Side-chain swaps in an antibody against a Mesorhizobium DUF2188 protein

The target is a DUF2188 domain-containing protein from Mesorhizobium, or possibly one domain of it: MRFVALQDPTDRWTVFDTASEEPAEFGGRVLIGLTSHEALQLAAVANDEAGYREINVLGSRQGQ

The starting antibody Fv has heavy (HC) and light (LC) chains, each numbered sequentially: VH: EVKLVESGGGLVQPGGSLRLACATSGFTSKFSWDSWVRQPPGKALEWLGFIRGGKTGGTTEYSASVKGRFTISRDNSQSSLYLQMNTLRAEDSATYYCARHAVHRNGLFAYWGQGTLVTVSA VL: DIVMTQSPSSLAVSAGEKVTMNCKSSQSLLEPDLGKNLLAWYQQKPGQSPKLLIYWASNRFSGVPDRFTGSGSGTDFALTISSVQAEDLAVYYCKQHMSSSTFGGGTKLEIK

Co-folded model of the target and the binder:
């Protein structure tokens, strides 16, 4: 699983690229400030295109 | 090994300004979100804002309570985070903490400093 | 804003006793796309910074002893300590991170 959804301290969501250790960027758009729905959907699409088949949301504390 | 240390707290008059620093060390990930959080004596924690690292260019977000008065910045060359506080008021008196959210394996972990006390008094 | 109400404000128990403290939110904290309650519990010992105990209402953070259990869903949540130890002297805070994170007022736990 390369792309994961992370919640930021404002409780909005980021698609995180674990390979680059940076927020993902597609079409010049850095994937930050998303809703949970958007982040999960975009992570799934990104993983599918990269040959990964599952979404993973990291289970540690967000927003602190 | 992982450490955050706040500094720059002290006594300041109302209307004054103060700059807090947060020295970070021991982190191996280049990704982080860094927050400032405060706690007035005997009261609940209040999140103030955060700054993003990496390719997001150090973008910031603030709570409504401090937006326009407080500014968060980062100096990656010195591994330091700053909080510039302007137009200080008595209700800004609190212990101020920095906190780093960093990714390790499958977790996003928050690491806290020990805090620095700010007292705003005439 | 989501208001977080903790009860009781303080309590004192003997070592080895079981305690339960409560946290109520003004709105549901169940995030529908994750199926998780966006509720965390923090411990703050005297003179120390807060430490995460529980995330997503019921998940213990790494290194947190088994005696700490988070429970609840929707708007009603609880933290239970099954056998209180002297080092558990702290203020315990709940925090919602559904929208514009807010903390509860805290529950102070004292050991008799």
């Amino acid at each position: 699983m390369r792309f994961v959804a992370l919640q930021d301290p404002t409780d909005r969501w980021t698609v995180f690229d674990t390979a680059s250790e940076e927020p993902a960027e597609f079409g010049g758009r850095v994937l930050i400030g998303l809703t949970s729905h958007e982040a999960l959907q975009l992570a799934a699409v990104a993983n599918d295109e990269a040959g990964y088949r599952e979404i993973n949301v990291l289970g540690s504390r967000q927003g602190q | 090994e992982v450490k955050l240390v706040e500094s720059g707290g002290g006594l300041v008059q109302p209307g004054g300004s103060l700059r807090l620093a947060c020295a970070t060390s021991g982190f191996t990930s280049k990704f982080s979100w860094d927050s400032w959080v405060r706690q007035p004596p005997g009261k609940a924690l209040e999140w103030l804002g955060f700054i993003r690292g990496g390719k997001t260019g150090g973008t910031t977000e603030y709570s409504a309570s401090v937006k326009g008065r407080f500014t968060i910045s980062r100096d990656n060359s010195q591994s330091s985070l700053y909080l510039q506080m302007n137009t200080l008021r008595a209700e800004d008196s609190a212990t101020y903490y920095c906190a780093r959210h960093a990714v390790h394996r499958n977790g996003l972990f928050a690491y806290w400093g020990q805090g620095t006390l700010v007292t705003v008094s005439a | 804003d989501i208001v977080m109400t903790q009860s009781p404000s303080s309590l004192a128990v003997s070592a080895g006793e079981k305690v339960t403290m409560n946290c109520k939110s003004s709105q549901s904290l169940l995030e529908p796309d994750l199926g998780k309650n966006l509720l965390a519990w923090y411990q703050q010992k005297p003179g120390q910074s807060p430490k995460l105990l529980i995330y997503w209402a019921s998940n213990r953070f790494s290194g947190v002893p088994d005696r700490f259990t988070g429970s609840g869903s929707g708007t009603d949540f609880a933290l239970t300590i099954s056998s209180v130890q002297a080092e558990d002297l702290a203020v315990y805070y709940c925090k919602q991170h559904m929208s514009s994170s807010t903390f509860g007022g805290g529950t102070k736990l004292e050991i008799k």

All structures and binding changes here are computed predictions, not laboratory observations.

What happens with isoleucine in place of HC Trp33 and valine in place of HC Gly57? Computed binding goes down sharply. In the first heavy-chain loop, the tryptophan lies across target Leu6, Gln7, Asp8, Pro9 and Thr14, while isoleucine reaches only Asp8 and Pro9, and the antibody shifts. Position 57 makes no steady contact either way. Losing the broad ring is a plausible cause, and the starting design remains the baseline.

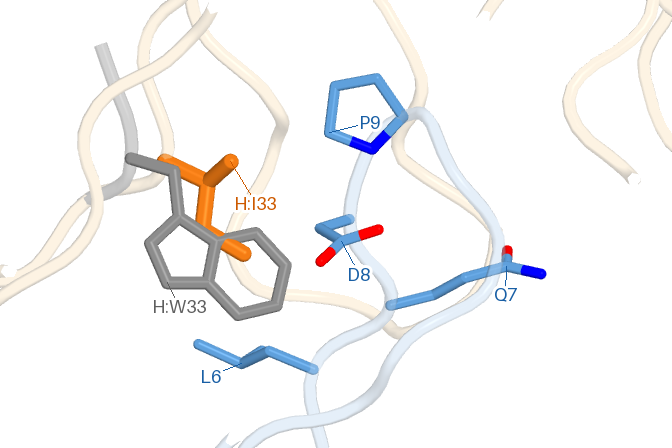
Isoleucine (orange) in place of HC Trp33 (gray) beside target Leu6, Gln7, Asp8 and Pro9 (blue), with the old binder laid onto the new pose. Each close-up shows one of several predicted models, with close polar atoms joined by dashes; the text follows the consensus of the predictions, so the two can differ.

How about valine in place of LC Leu34 and serine in place of LC His97? This candidate is a poorer predicted binder. Leucine touches target Trp13, Leu40 and Val57, but the shorter valine keeps only Trp13. Serine retains the backbone hydrogen bond to target Gln7 and loses the one from histidine's side chain. Either loss could matter.

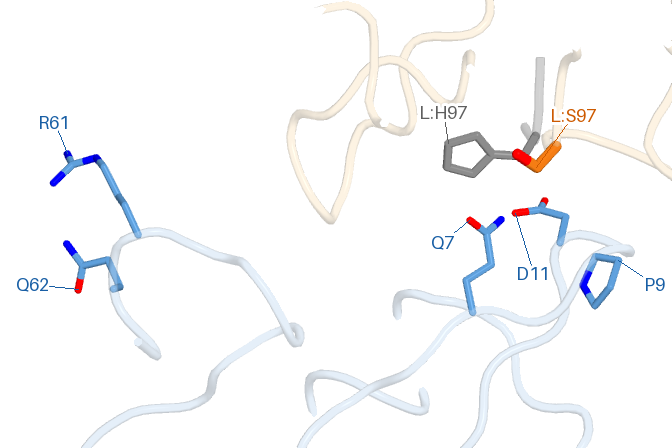
Serine in place of LC His97, with target Gln7, Pro9, Asp11, Arg61 and Gln62.

What if valine replaces HC Gly57, proline replaces HC Asn106 and tyrosine replaces LC Phe61? The candidate comes out far behind in the prediction. Proline, in the third heavy-chain loop, settles against target Leu6 and Gln7, while the other two stay off the target. As the antibody shifts, HC Trp33 loses target Gln7 and Pro9, and HC Lys55 loses its salt bridge to target Glu25.

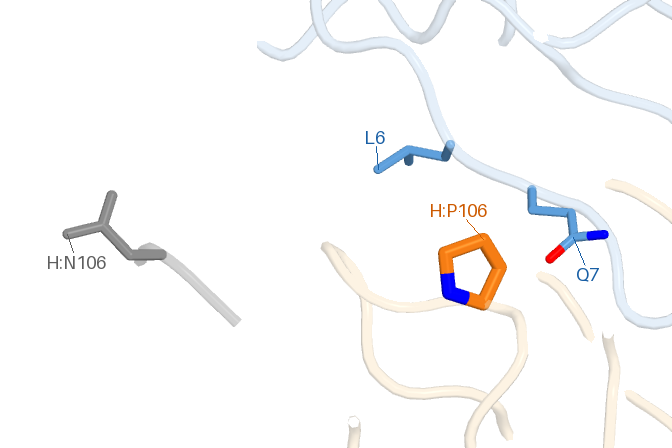
Proline in place of HC Asn106 near target Leu6 and Gln7, with the old binder laid onto the new pose.

What comes of histidine in place of HC Phe31, aspartate in place of HC Thr56 and threonine in place of HC Phe109? Computed binding drops a long way. Phe31 rests on target Phe16, whereas the more polar histidine sits against target Glu21. The other new residues make no steady contact. Giving up an aromatic pairing may hurt, as may adding negative charge near an acidic surface.

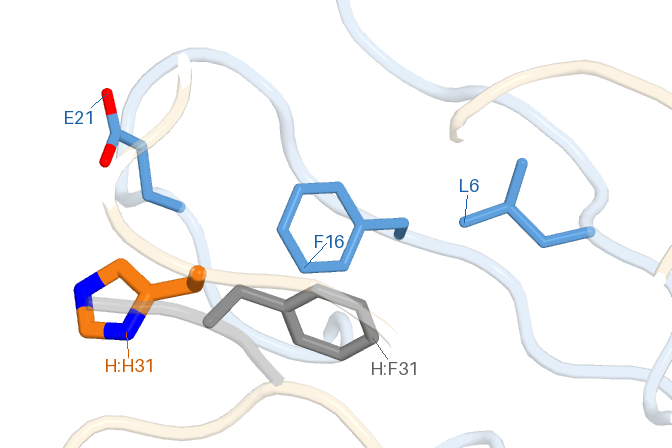
Histidine in place of HC Phe31, with target Leu6, Phe16 and Glu21.

How does the antibody fare with arginine in place of HC Trp33, asparagine in place of HC Leu108 and leucine in place of LC Glu31? It is a much poorer predicted binder, with no reliable placement on the target. The swaps remove the tryptophan's broad surface and the glutamate that hydrogen-bonds to target Ser36, while Leu108 only grazes the target in the baseline.

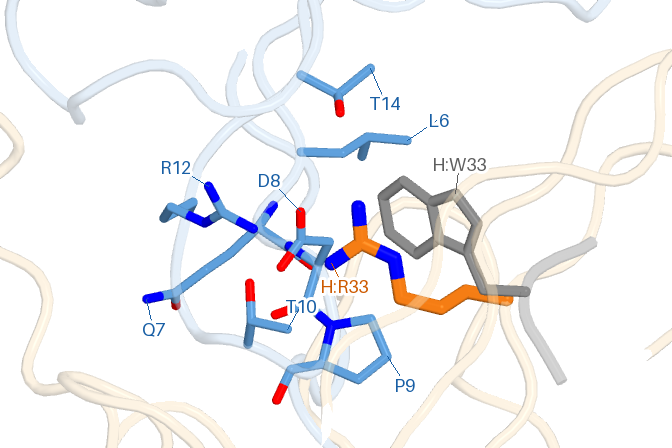
Arginine in place of HC Trp33, laid onto the earlier pose, with target Leu6 through Thr10, Arg12 and Thr14.

What about tryptophan in place of HC Phe50, histidine in place of HC Asn106 and phenylalanine in place of HC Leu108? Computed binding falls steeply, and the docking becomes uncertain. In the baseline, Phe50 fits against the target loop of Asp8, Pro9 and Thr10. Every replacement is bulkier, so crowding is a reasonable guess.

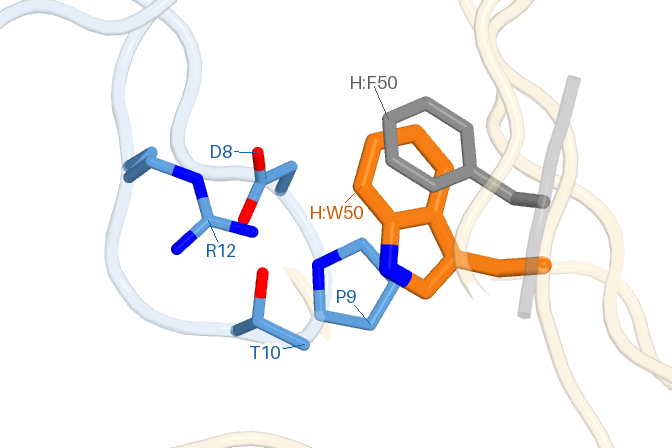
Tryptophan in place of HC Phe50, with target Asp8, Pro9, Thr10 and Arg12.

Where does serine in place of HC Gly54, with valine in place of LC Leu34, lead? It comes out ahead in the prediction, and both swaps enter the baseline. Serine makes no steady contact, and valine again touches only target Trp13. In the shifted complex, however, HC Lys55 lies along target Pro23, Glu25 and Val30, though it loses a backbone hydrogen bond to Glu22. Serine may favor a loop shape that seats its neighbor better. Valine's mixed results also cast suspicion on the earlier LC His97 swap.

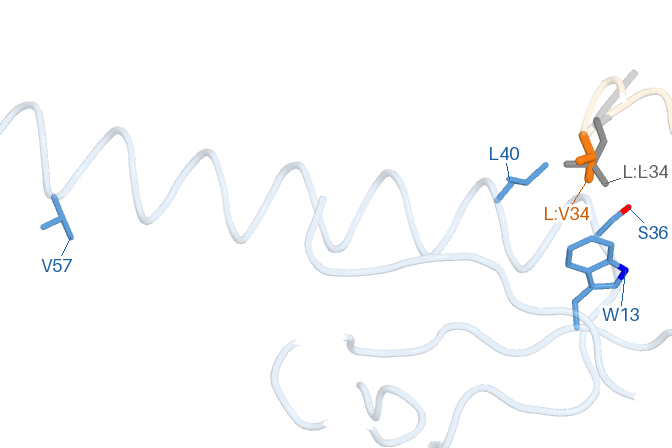
Valine in place of LC Leu34, with target Trp13, Ser36, Leu40 and Val57.

What do valine in place of HC Gly57, proline in place of HC Asn106 and threonine in place of LC Ser101 do? Computed binding goes down heavily. Proline meets target Leu6, and threonine trades serine's hydrogen bonds with target Asp11 for one to the backbone of Pro9. The shift brings HC Glu61 near the like-charged target Asp8. Val57 again touches nothing steadily, so any harm from it may come from restricting a backbone that glycine leaves flexible.

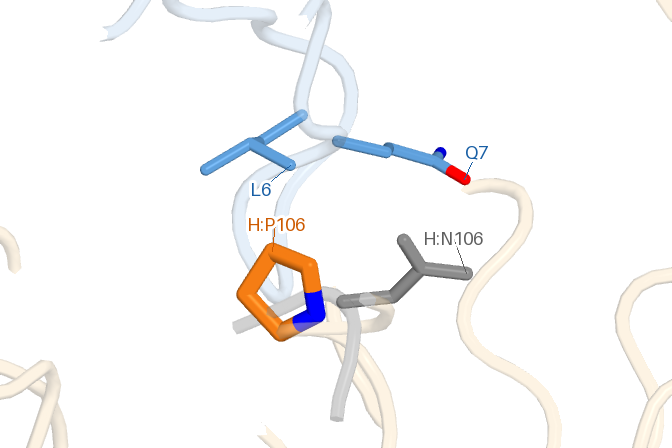
Proline in place of HC Asn106, with target Leu6 and Gln7.

What changes with arginine in place of HC Phe31 and alanine in place of LC Ser101? The candidate falls behind in the prediction. Phe31 covers target Leu6 and Phe16 in this baseline, but arginine turns to target Glu22. Alanine, lacking a hydroxyl, bonds only through its backbone, to target Pro9 instead of Asp11. As with histidine, a polar residue at HC 31 leaves the hydrophobic patch.

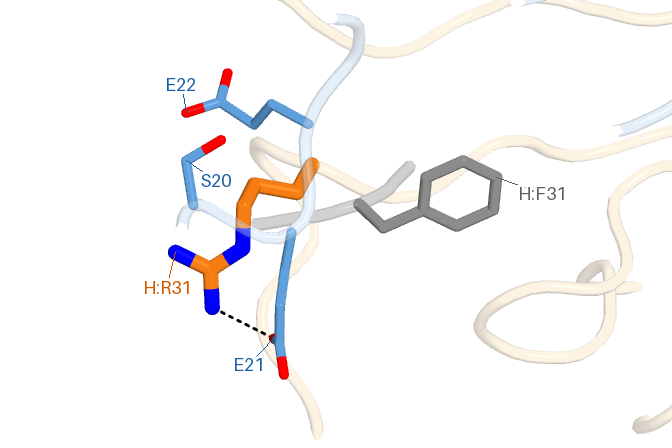
Arginine in place of HC Phe31 near target Ser20, Glu21 and Glu22, with the old binder laid onto the new pose.

What is the effect of phenylalanine in place of both HC Trp33 and HC Thr56, plus histidine in place of LC Val34? The result is a far poorer predicted binder. Phe33 touches only target Pro9, while Phe56 leaves target Ile32 for Thr14, Phe16 and Pro23. Histidine keeps target Trp13, adds Leu40 and hydrogen-bonds to Ser36. HC Phe31 loses target Leu6 and Phe16, suggesting that the new contacts come at the cost of established ones.

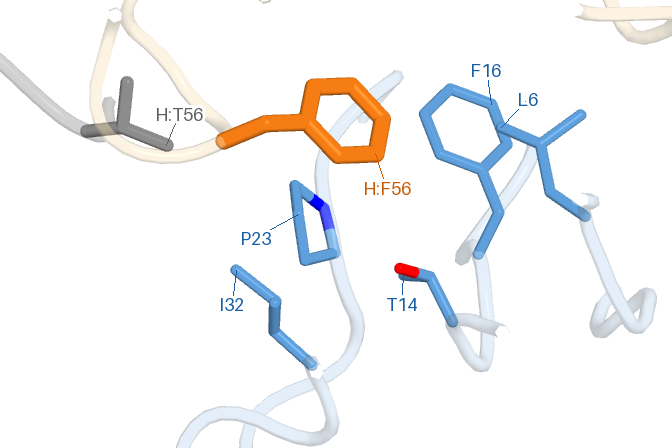
Phenylalanine in place of HC Thr56 among target Leu6, Thr14, Phe16, Pro23 and Ile32, with the old binder laid onto the new pose.

And glutamine in place of HC Trp33, isoleucine in place of HC Gly107 and arginine in place of LC Ser101? Computed binding plunges, leaving no trustworthy arrangement. Glutamine cannot offer tryptophan's flat surface, and the other swaps add bulk beside target Leu6, Gln7 and Asp11. Any of them could be responsible.

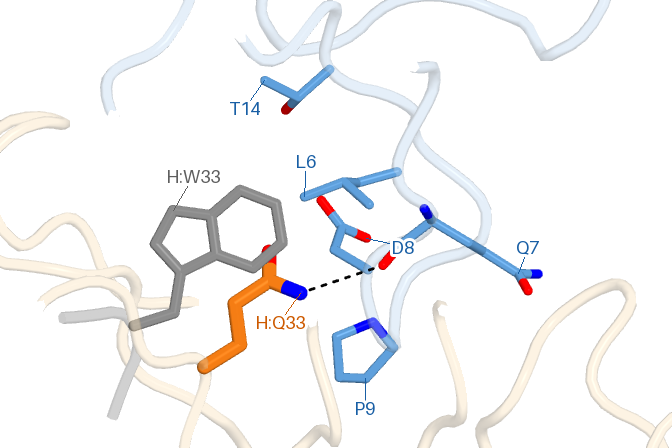
Glutamine in place of HC Trp33, with target Leu6, Gln7, Asp8, Pro9 and Thr14.

How do serine in place of HC Lys30 and proline in place of HC Asn106 work together? They come out far behind in the prediction, without a dependable docking. In the baseline, Lys30 lies against target Glu21 and forms a backbone hydrogen bond with it. Serine removes the reach and positive charge that probably suit this acidic spot, though proline may share the blame.

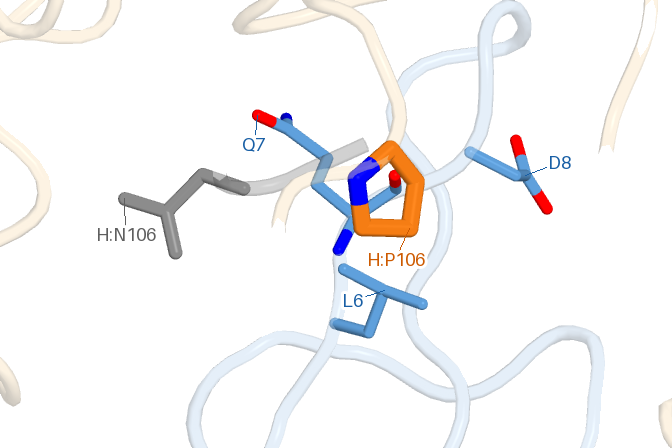
Proline in place of HC Asn106, laid onto the earlier pose, with target Leu6, Gln7 and Asp8.

What follows from leucine in place of HC Phe31 and serine in place of HC Arg52? Computed binding goes down greatly, and the antibody's position is again unresolved. Arg52 forms a salt bridge with target Asp8 and leans on Ile32, roles a short, neutral serine is unlikely to fill. Leucine stays hydrophobic but gives up the ring facing target Phe16.

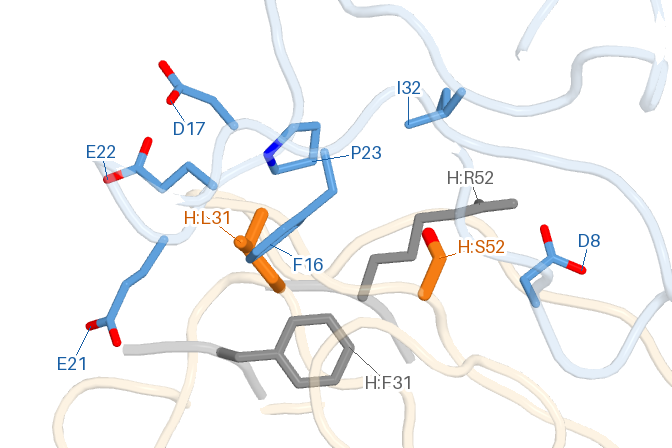
Leucine in place of HC Phe31 and serine in place of HC Arg52, laid onto the earlier pose, with target residues including Asp8, Phe16 and Ile32.

What about proline in place of HC Asn106, glycine in place of LC Ser99 and threonine in place of LC Ser101? This is a better predicted binder, and all three swaps join the baseline. Where asparagine only brushes the target, proline nestles against Leu6 and Phe16. Threonine exchanges bonds to target Asp11 for backbone and side-chain hydrogen bonds to the Pro9 backbone, and glycine skims that same loop. HC Trp33 gains target Phe16 while releasing Leu6 and Gln7. This proline and threonine fared badly alongside HC Val57, so dropping that valine, adding LC Gly99, or both appears to make the difference.

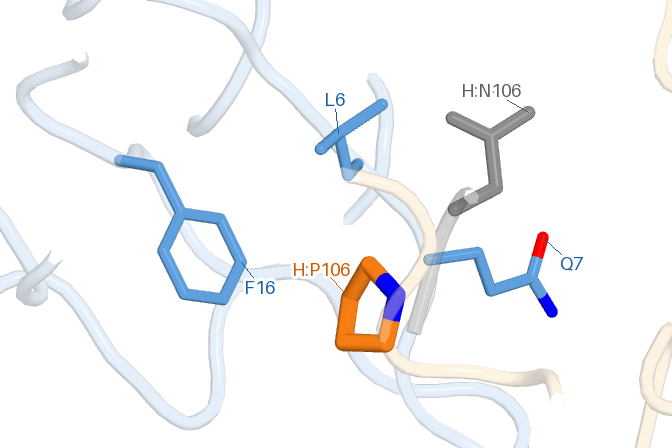
Proline in place of HC Asn106 beside target Leu6, Gln7 and Phe16, with the old binder laid onto the new pose.

What if aspartate replaces LC Glu31, valine replaces LC Gly99 and isoleucine replaces LC Thr101? The candidate lands far behind in the prediction, with no convincing fit. Isoleucine lacks the hydroxyl that bonds to target Pro9, valine may crowd that loop, and aspartate shortens a side chain that rests on target Trp13.

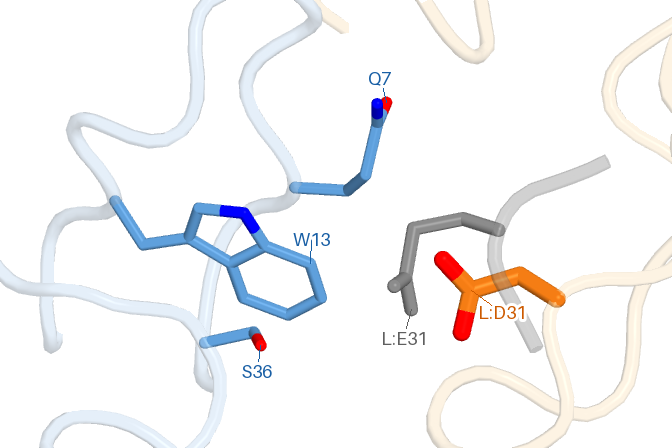
Aspartate in place of LC Glu31, with target Gln7, Trp13 and Ser36.

How does asparagine in place of HC His101 do with aspartate in place of LC Glu31? Computed binding goes down by a wide margin. Histidine's contact with target Pro9 disappears. Aspartate leaves target Trp13 and hydrogen-bonds to Ser36, but sits near Asp11, where like charges probably repel. The antibody shifts, and HC Arg52 and Thr59 lose target Ile32.

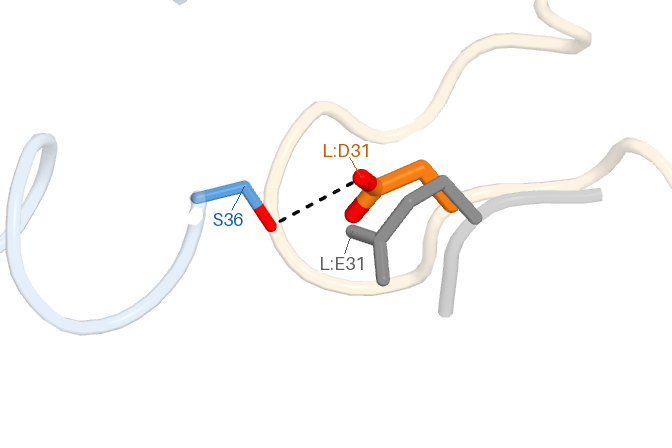
Aspartate in place of LC Glu31 near target Ser36, with the old binder laid onto the new pose.

The best design carries HC Ser54 and Pro106 with LC Val34, Gly99 and Thr101. It is a far better predicted binder than the start, with a confidently modelled interface: VH: EVKLVESGGGLVQPGGSLRLACATSGFTSKFSWDSWVRQPPGKALEWLGFIRGSKTGGTTEYSASVKGRFTISRDNSQSSLYLQMNTLRAEDSATYYCARHAVHRPGLFAYWGQGTLVTVSA VL: DIVMTQSPSSLAVSAGEKVTMNCKSSQSLLEPDVGKNLLAWYQQKPGQSPKLLIYWASNRFSGVPDRFTGSGSGTDFALTISSVQAEDLAVYYCKQHMGSTTFGGGTKLEIK

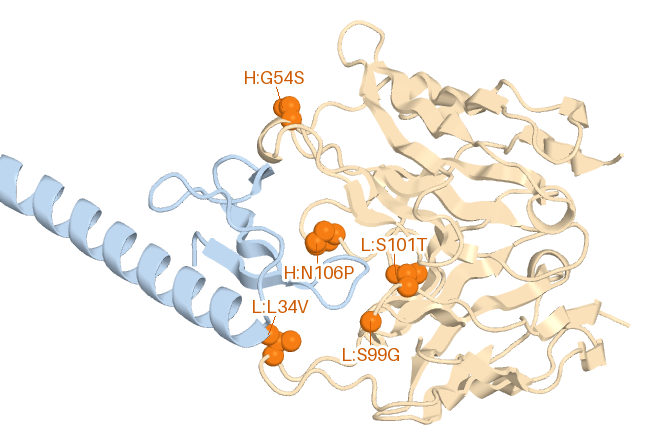
The whole final complex, with the target pale blue, the binder pale orange and side chains that differ from the start as orange spheres.

Since no swap was tested alone, the lessons are inferences. The predictions favor rings over the target's Leu6 and Phe16 patch: HC Trp33 and Phe31, joined by Pro106 in the right combination. Around target Pro9, they favor packing from HC Trp47, Phe50, His101 and Phe109, a compact LC Gly99, and hydrogen bonds to the loop from LC His97 and Thr101. HC Arg52 supplies a positive partner for target Asp8, HC Lys55 a long side chain beside Glu22 and Val30, and LC Glu31 and Val34 cover target Trp13.

The predictions disfavor candidates that replace HC Trp33, Phe31 or Arg52, put valine at HC 57, add bulk against the target's Pro9 loop, or bring an acidic side chain close to target Asp8 or Asp11.